Engineer: The starting design is an antibody Fv against xylose isomerase from Planctomycetota, possibly just one domain of it.

Target: MNLEYAVDRLYEVGWLPMVGMELETLPDGRRYPSVLAVQREFARAGLELAIKHNLMFNCYRATWGPAGEPLDERHAADERHGTVVGACEREAAVYALAQLHEAQLRAAHSERQLASATA

Starting design: VH: DVQLVESGGGLVQPGGSRKLSCAASGFTFSKSSMHWVRQAPEMGLEWVAYISISDSYKYYGDTVKGRFTISRDNPKNTLFLQMTSLRSEDTAMYYCARTNINYGDGRRRMDYWGQGTSVTVSS VL: NIMLTQSPSSLAVSAGERVTMSCKSTQSLLNIFNGVNFLAWYQQKPGQSPKLLIYWASNRESGVPDRFTGSGSGTDFTLTINSVQPEDLAVYYCHQNLLYQTFGGGTKLEIK

The two are predicted to dock like this:
Amino acid sequence: MNLEYAVDRLYEVGWLPMVGMELETLPDGRRYPSVLAVQREFARAGLELAIKHNLMFNCYRATWGPAGEPLDERHAADERHGTVVGACEREAAVYALAQLHEAQLRAAHSERQLASATA
Amino acid sequence: DVQLVESGGGLVQPGGSRKLSCAASGFTFSKSSMHWVRQAPEMGLEWVAYISISDSYKYYGDTVKGRFTISRDNPKNTLFLQMTSLRSEDTAMYYCARTNINYGDGRRRMDYWGQGTSVTVSS
Amino acid sequence: NIMLTQSPSSLAVSAGERVTMSCKSTQSLLNIFNGVNFLAWYQQKPGQSPKLLIYWASNRESGVPDRFTGSGSGTDFTLTINSVQPEDLAVYYCHQNLLYQTFGGGTKLEIK
Repeated sequence: MNLEYAVDRLYEVGWLPMVGMELETLPDGRRYPSVLAVQREFARAGLELAIKHNLMFNCYRATWGPAGEPLDERHAADERHGTVVGACEREAAVYALAQLHEAQLRAAHSERQLASATA
Repeated sequence: DVQLVESGGGLVQPGGSRKLSCAASGFTFSKSSMHWVRQAPEMGLEWVAYISISDSYKYYGDTVKGRFTISRDNPKNTLFLQMTSLRSEDTAMYYCARTNINYGDGRRRMDYWGQGTSVTVSS
Repeated sequence: NIMLTQSPSSLAVSAGERVTMSCKSTQSLLNIFNGVNFLAWYQQKPGQSPKLLIYWASNRESGVPDRFTGSGSGTDFTLTINSVQPEDLAVYYCHQNLLYQTFGGGTKLEIK
């Protein structure tokens, strides 16, 4: 149920499966990346993704940032940092990947606007 | 058979309001993202608004932002466009369109369009 | 905003001729994660609603004749009709959905 919403969000930001990517399938037939596949996508972008189980609230926090730097759950979201919460590890991973894709779209848009202003 | 039927157009005065409807059939409406696209007489296409399948994500073109509201009633298979503060520049044929989100590939394309409903804003 | 510029604005050809039309974007439409260009082509015949022809720059929608070919990447895209038929009389629009939604101004194709 919540995973279905996360997959919906991932599709909204324009994610598509790559050849050879490890995929899982929702009951409605929609495909989404495994947690491992998500972690590989972050690594490919020079980032690290950590998913922790919060036993007190029984939720999963996915935190990501530049590889080789300490992850900070309180860091404001930007093109290289983010934090999301999901009801399970898969959901948190999918939300984190959607956040990464959205951040890249925003970064590309901002660079275009700055270039236009300085021309 | 996929069908999208727009209604609610007509003549309206500047500054007025109008609510358009799009009745959907032949597909699972609650699993499709939807658009409104308009076309002024003898002009090209202009994207107006988008609503996600969850209806949590709504986006608007710059020319209508703040004046138009997209919404959906999934139990009734109906898409809406609430238009307010109408201007002569809003005179157009208004189309609703479905985004084809195939399972497992996340494609985002407007694969079915309605026939349109005409809105004329005239003083 | 990502703007799309189509050229030419109109052209007229005889049936059987090869036609090309251009769409240029102010920003790359390539999604860096999957290598796909989020560019589509729509056909609008007189008095009709638009119809999807091409998605992802080069993929034909089901039922579209193979004489329609999309090509290009990044910022420069082309729609080619290899042997124009009388029923191809229409306005052709490019459309991007990488960031929000934008249509080009259209290319009007007339058949002599």

How does it sit?

Analyst: Every structure and binding outcome here is computed, and none is measured. Numbering runs sequentially along each chain, not by an antibody scheme.

The heavy-chain CDR-H2 and CDR-H3 loops cover the target helix bearing Tyr5, Asp8, Arg9, Tyr11 and Glu12. The light-chain loops lie over the target loop at Gly14 and Leu16, and along a second helix from Leu100 to His109.

Engineer: True or false: heavy-chain G106I with light-chain L99M would outperform the start.

Analyst: False, it is predicted to do far worse. Heavy-chain Gly106 only grazes target Tyr11, Trp15 and Leu16, while light-chain Leu99 rests against target His109. The mutant has no reliable pose. Isoleucine may restrict a loop that needs glycine's flexibility, but either substitution could be responsible.

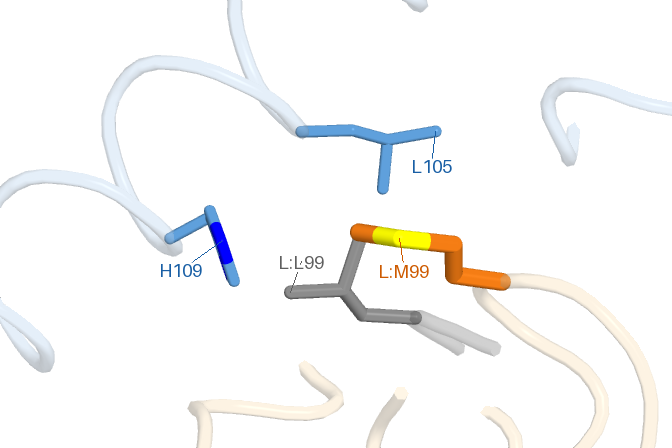
Light-chain L99M near target Leu105 and His109, with the old side chain gray, the new one orange and target residues blue. Here and below, any dashes link polar atoms that lie close in one sampled model; the text follows the consensus of the predictions, so the two can differ.

Engineer: Does light-chain F33T with N34F weaken or strengthen the grip?

Analyst: It greatly weakens the predicted grip. In CDR-L1, Phe33 lies against target Leu100, His101 and Gln104, and Asn34 hydrogen-bonds to the backbone of target Gly14. No dependable pose emerges. Threonine offers less surface and phenylalanine's side chain cannot make that bond, so both are plausible losses.

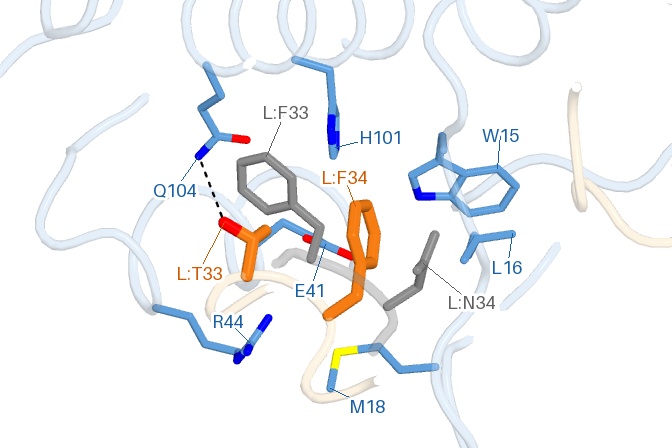
Light-chain F33T and N34F, with target residues including Leu16, His101 and Gln104.

Engineer: Verdict on heavy-chain Y50L with light-chain F33M?

Analyst: Detrimental, by prediction. Heavy-chain Tyr50 packs and hydrogen-bonds with target Glu12, and leucine has no hydroxyl for that bond. Methionine replaces the flat light-chain Phe33 ring with a flexible chain. The pose is too uncertain to show which matters.

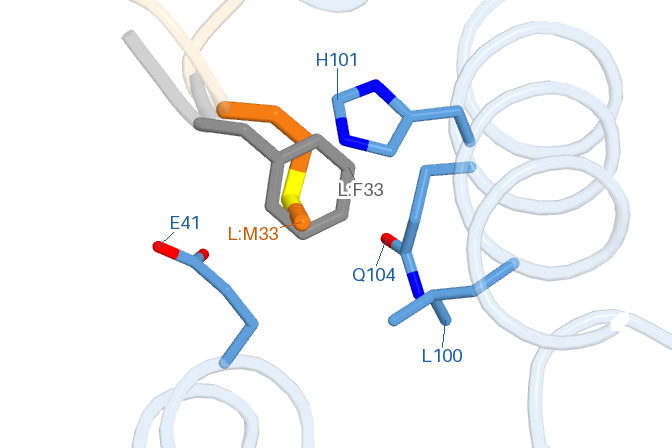
Light-chain F33M near target Leu100, His101 and Gln104.

Engineer: Would light-chain F33L alone hurt the grip?

Analyst: Yes, it is expected to weaken binding. The new contacts cannot be read with confidence, but this substitution stands alone. In the starting design, leucine's greasiness apparently cannot replace the ring's broad contact with target Leu100, His101 and Gln104.

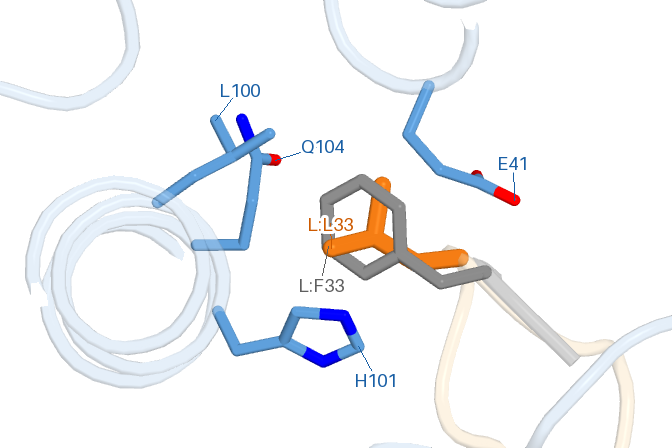
Light-chain F33L near target Leu100, His101 and Gln104.

Engineer: True or false: heavy-chain Y50T with light-chain V36I would outperform the start.

Analyst: True in the predictions, and it becomes the best design so far. Heavy-chain Thr50 gives up tyrosine's contact with target Glu12, while light-chain Ile36 touches target Leu16 as valine does.

The pose shifts. Heavy-chain Lys31 gains a salt bridge to target Asp8, and heavy-chain Ile53 reaches target Tyr5. Light-chain Thr26 loses its bond to target Arg112, and light-chain Leu99 leaves target His109 for Glu102, Leu105 and Arg106. The smaller threonine may allow this reseating, though neither substitution is isolated.

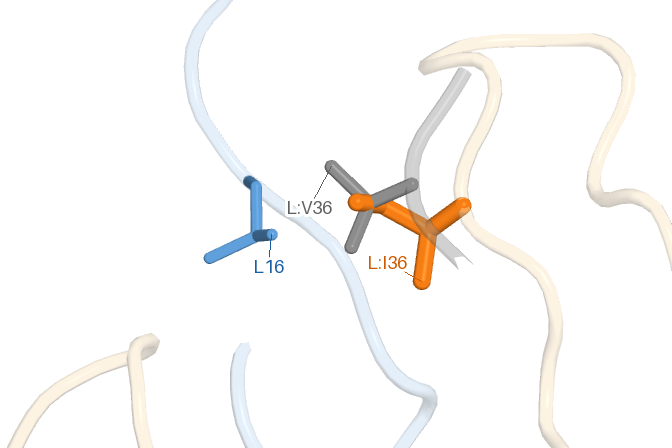
Light-chain V36I beside target Leu16.

Engineer: On that design, does heavy-chain G104I with light-chain Y100L weaken or strengthen the grip?

Analyst: It weakens it sharply in the model. Heavy-chain Gly104 skims target Tyr11 and Leu16, and light-chain Tyr100 leans on target His109. The mutant finds no trustworthy pose. Crowding in CDR-H3 or the loss of an aromatic partner for the histidine could explain it.

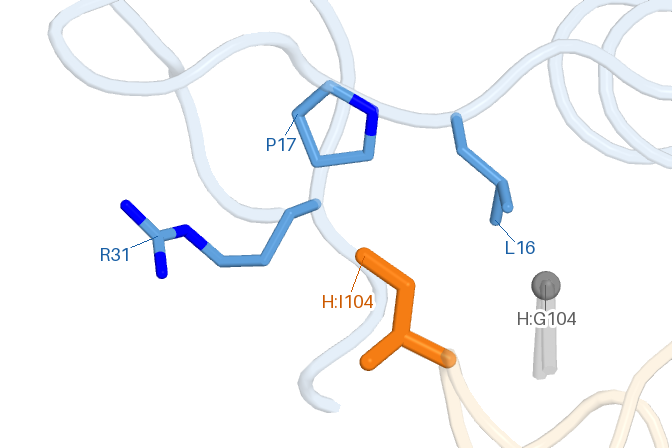
Heavy-chain G104I near target Leu16, Pro17 and Arg31.

Engineer: Verdict on light-chain L99S with Y100R?

Analyst: Predicted to be detrimental. Ser99 keeps only a faint touch on target Leu105, where leucine also covers Glu102 and Arg106. Arg100 loses tyrosine's contact with target His109. The pose moves, and heavy-chain Lys31 loses its salt bridge despite new CDR-H2 contacts. This helix seems to suit nonpolar and aromatic partners better.

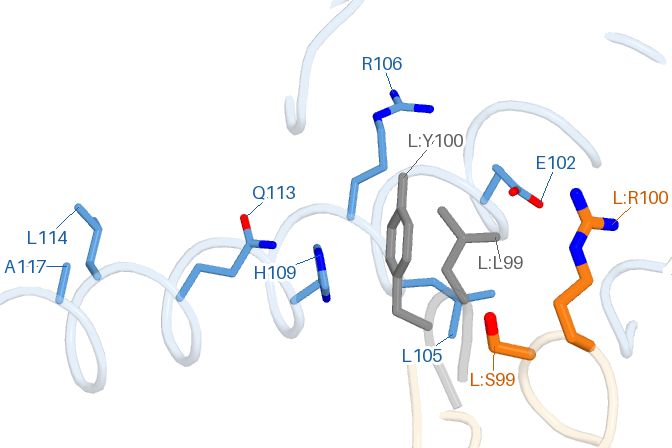
Light-chain L99S and Y100R, with target residues including Glu102, Leu105, Arg106 and His109.

Engineer: Would heavy-chain I101M with light-chain N34T hurt the grip?

Analyst: Yes, predicted binding falls steeply. Heavy-chain Ile101 contacts target Asp8 and Glu12, whereas methionine contacts Tyr11 and Glu12. Light-chain Thr34 touches target Leu16 but lacks asparagine's hydrogen bond to the Gly14 backbone. The shorter side chain may not reach, although the methionine could also contribute to the drop.

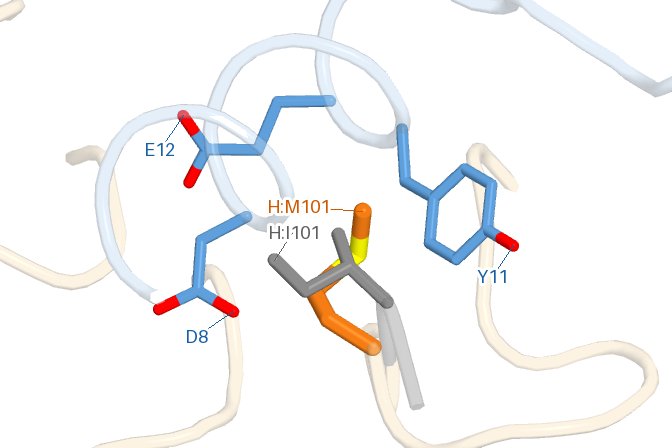
Heavy-chain I101M near target Asp8, Tyr11 and Glu12.

Engineer: True or false: heavy-chain R107H with light-chain L99N would beat the best design so far.

Analyst: False, it is expected to fall far short. Heavy-chain Arg107 lies against target Tyr11, and light-chain Leu99 against the second helix. No convincing pose remains. Histidine has less reach, and asparagine, like serine, makes the leucine's position polar. Either could be costly.

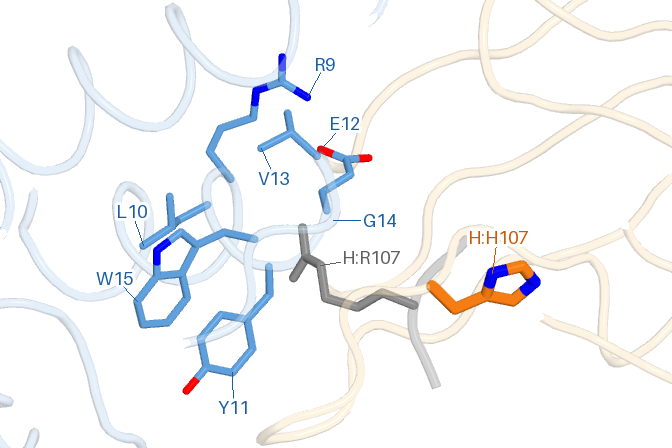
Heavy-chain R107H, with target residues including Tyr11, Glu12 and Trp15.

Engineer: Does heavy-chain S52Y with I53M weaken or strengthen the grip?

Analyst: It weakens the computed grip. Tyr52 packs against target Arg9 and Glu12, which serine hardly reaches. Met53 keeps isoleucine's contacts with target Asp8 and Glu12, including the backbone hydrogen bond, but loses Tyr5. The added bulk does not pay off, and the contacts leave the cause unclear.

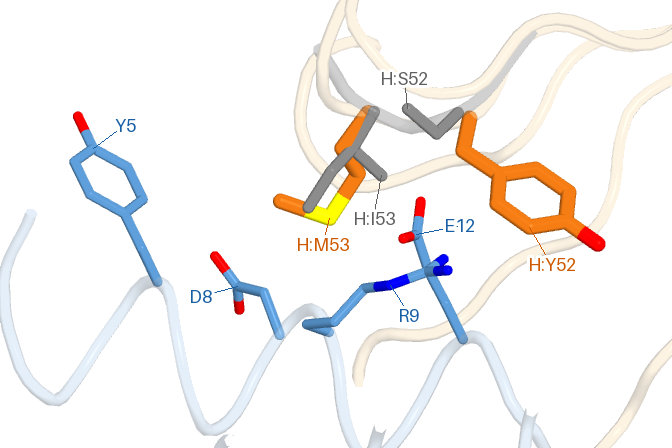
Heavy-chain S52Y and I53M near target Tyr5, Asp8, Arg9 and Glu12.

Engineer: Verdict on heavy-chain S52K with light-chain Y100L?

Analyst: Strongly detrimental in the predictions, with no settled pose. Replacing the small heavy-chain Ser52 with lysine could attract target Glu12 but repel Arg9. Light-chain Tyr100 again loses the ring that meets target His109. Both mutants carrying Y100L fare very poorly, which casts suspicion on it without isolating it.

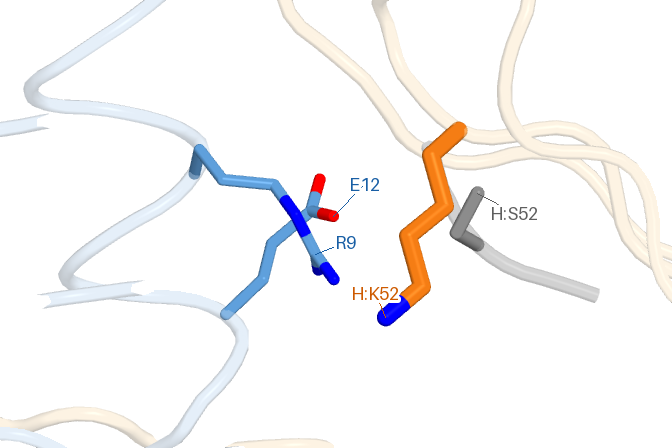
Heavy-chain S52K near target Arg9 and Glu12.

Engineer: Would heavy-chain N100Y hurt the grip?

Analyst: No, it is predicted to improve it, and this becomes the best design so far. Neither asparagine nor tyrosine holds a steady target contact here, but the pose shifts. Heavy-chain Ile101 gains packing on target Tyr11, and heavy-chain Tyr103 gains a backbone hydrogen bond to that residue and contact with target Arg30. Heavy-chain Ile53 and Ser54 lose interactions with target Tyr5. The ring probably acts indirectly by shaping CDR-H3.

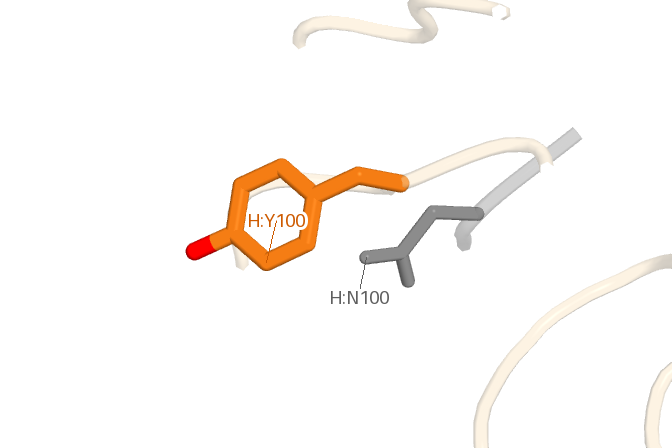
Heavy-chain N100Y, with no target residue near enough to be drawn.

Engineer: True or false: adding heavy-chain D105T with light-chain L98G would outperform that design.

Analyst: True, as modelled, so both are carried forward. Heavy-chain Thr105 brushes target Leu16 and Pro17, much as aspartate does. Light-chain Gly98 gives up leucine's packing on target Gly14 and Leu105, only grazing the latter.

Elsewhere, heavy-chain Tyr103 gains contact with target Asp8 and light-chain Asn1 hydrogen-bonds to target His109, while heavy-chain Ser33 loses its bond to target Glu12. Shedding charge or bulk may let neighbours settle, but the credit cannot be divided.

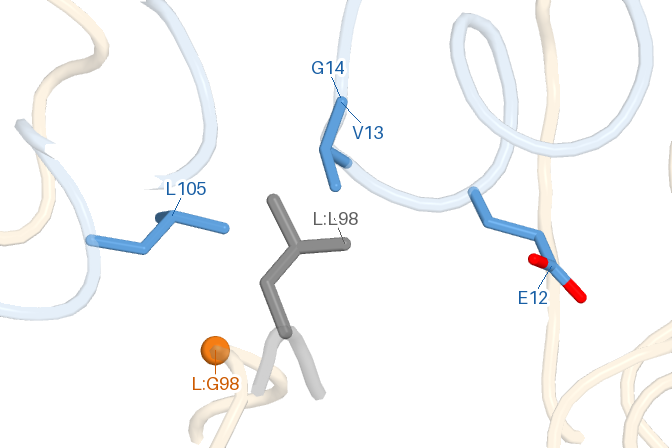
Light-chain L98G near target Glu12, Val13, Gly14 and Leu105.

Engineer: On this design, does light-chain F33L weaken or strengthen the grip?

Analyst: Neither, the predicted grip is essentially unchanged, and Phe33 stays. Leucine retains target Leu100 and His101 but loses Gln104, and heavy-chain Gly104 loses its backbone bond to target Arg31. The same substitution hurts the starting design, so this interface may depend less on the ring.

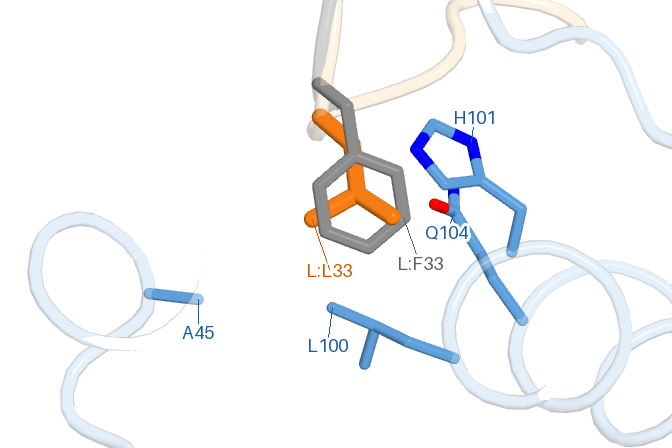
Light-chain F33L near target Ala45, Leu100, His101 and Gln104.

Engineer: Verdict on heavy-chain T99V with R108N?

Analyst: Highly detrimental, by prediction. Neither Thr99 nor Val99 steadily touches the target. Arg108 packs on target Glu12 and hydrogen-bonds to its backbone, while Asn108 bonds to the target Tyr11 backbone instead. Heavy-chain Tyr103 also loses its packing on target Asp8. Losing a long, positive side chain beside an acidic residue is the likelier cause, though valine could disturb the loop.

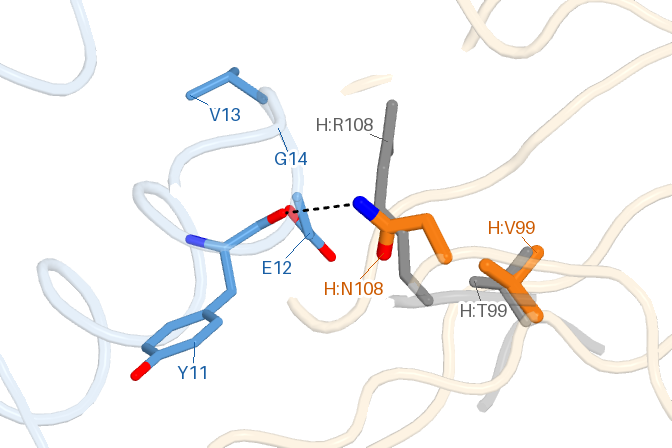
Heavy-chain T99V and R108N near target Tyr11, Glu12, Val13 and Gly14.

Engineer: Would heavy-chain T50Y with light-chain F33L hurt the grip?

Analyst: Yes, binding is expected to weaken. Where heavy-chain Thr50 has no steady contact, the restored tyrosine merely grazes target Arg9 and Glu12, without its original hydrogen bond. Light-chain Leu33 again misses target Gln104, and so now does light-chain Ile32. Since F33L alone is neutral here, the tyrosine seems responsible, by itself or in combination.

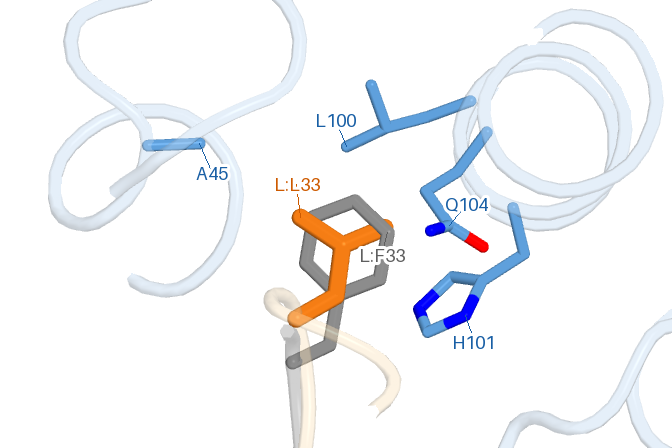
Light-chain F33L beside target Ala45, Leu100, His101 and Gln104.

Engineer: Which design is best overall?

Analyst: The one with heavy-chain Y50T, N100Y and D105T and light-chain V36I and L98G. It is predicted to bind far better than the start, with moderate confidence in its interface.

Its sequence: VH: DVQLVESGGGLVQPGGSRKLSCAASGFTFSKSSMHWVRQAPEMGLEWVATISISDSYKYYGDTVKGRFTISRDNPKNTLFLQMTSLRSEDTAMYYCARTYINYGTGRRRMDYWGQGTSVTVSS VL: NIMLTQSPSSLAVSAGERVTMSCKSTQSLLNIFNGINFLAWYQQKPGQSPKLLIYWASNRESGVPDRFTGSGSGTDFTLTINSVQPEDLAVYYCHQNGLYQTFGGGTKLEIK

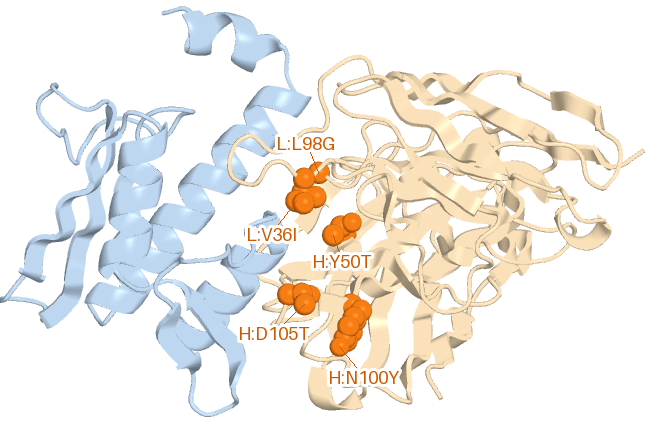
The whole final complex, with the target pale blue, the binder pale orange and side chains that differ from the start as orange spheres.

Engineer: What does this target want from a binder?

Analyst: Around target Asp8, Tyr11 and Glu12, the predictions favor heavy-chain Lys31 for a salt bridge, Ile53 and Ile101 for nonpolar packing, Tyr103 for ring contact and hydrogen bonding, and the long Arg108. Away from direct contact, they favor a small heavy-chain residue at 50 and tyrosine at 100.

At the target loop, they favor light-chain Asn34 bonding to the Gly14 backbone and light-chain Trp56 against Leu16. The second helix suits nonpolar or aromatic light-chain residues: Phe33 at target Leu100, His101 and Gln104, Leu99 at target Leu105, and Tyr100 at target His109. Leucine at light-chain 33 is tolerated only in the improved design.

They disfavor enlarging heavy-chain Ser52, Gly104 or Gly106, shortening heavy-chain Arg107 or Arg108, making light-chain Leu99 polar, and replacing light-chain Asn34 or Tyr100. These warnings come from paired substitutions, so each is tentative.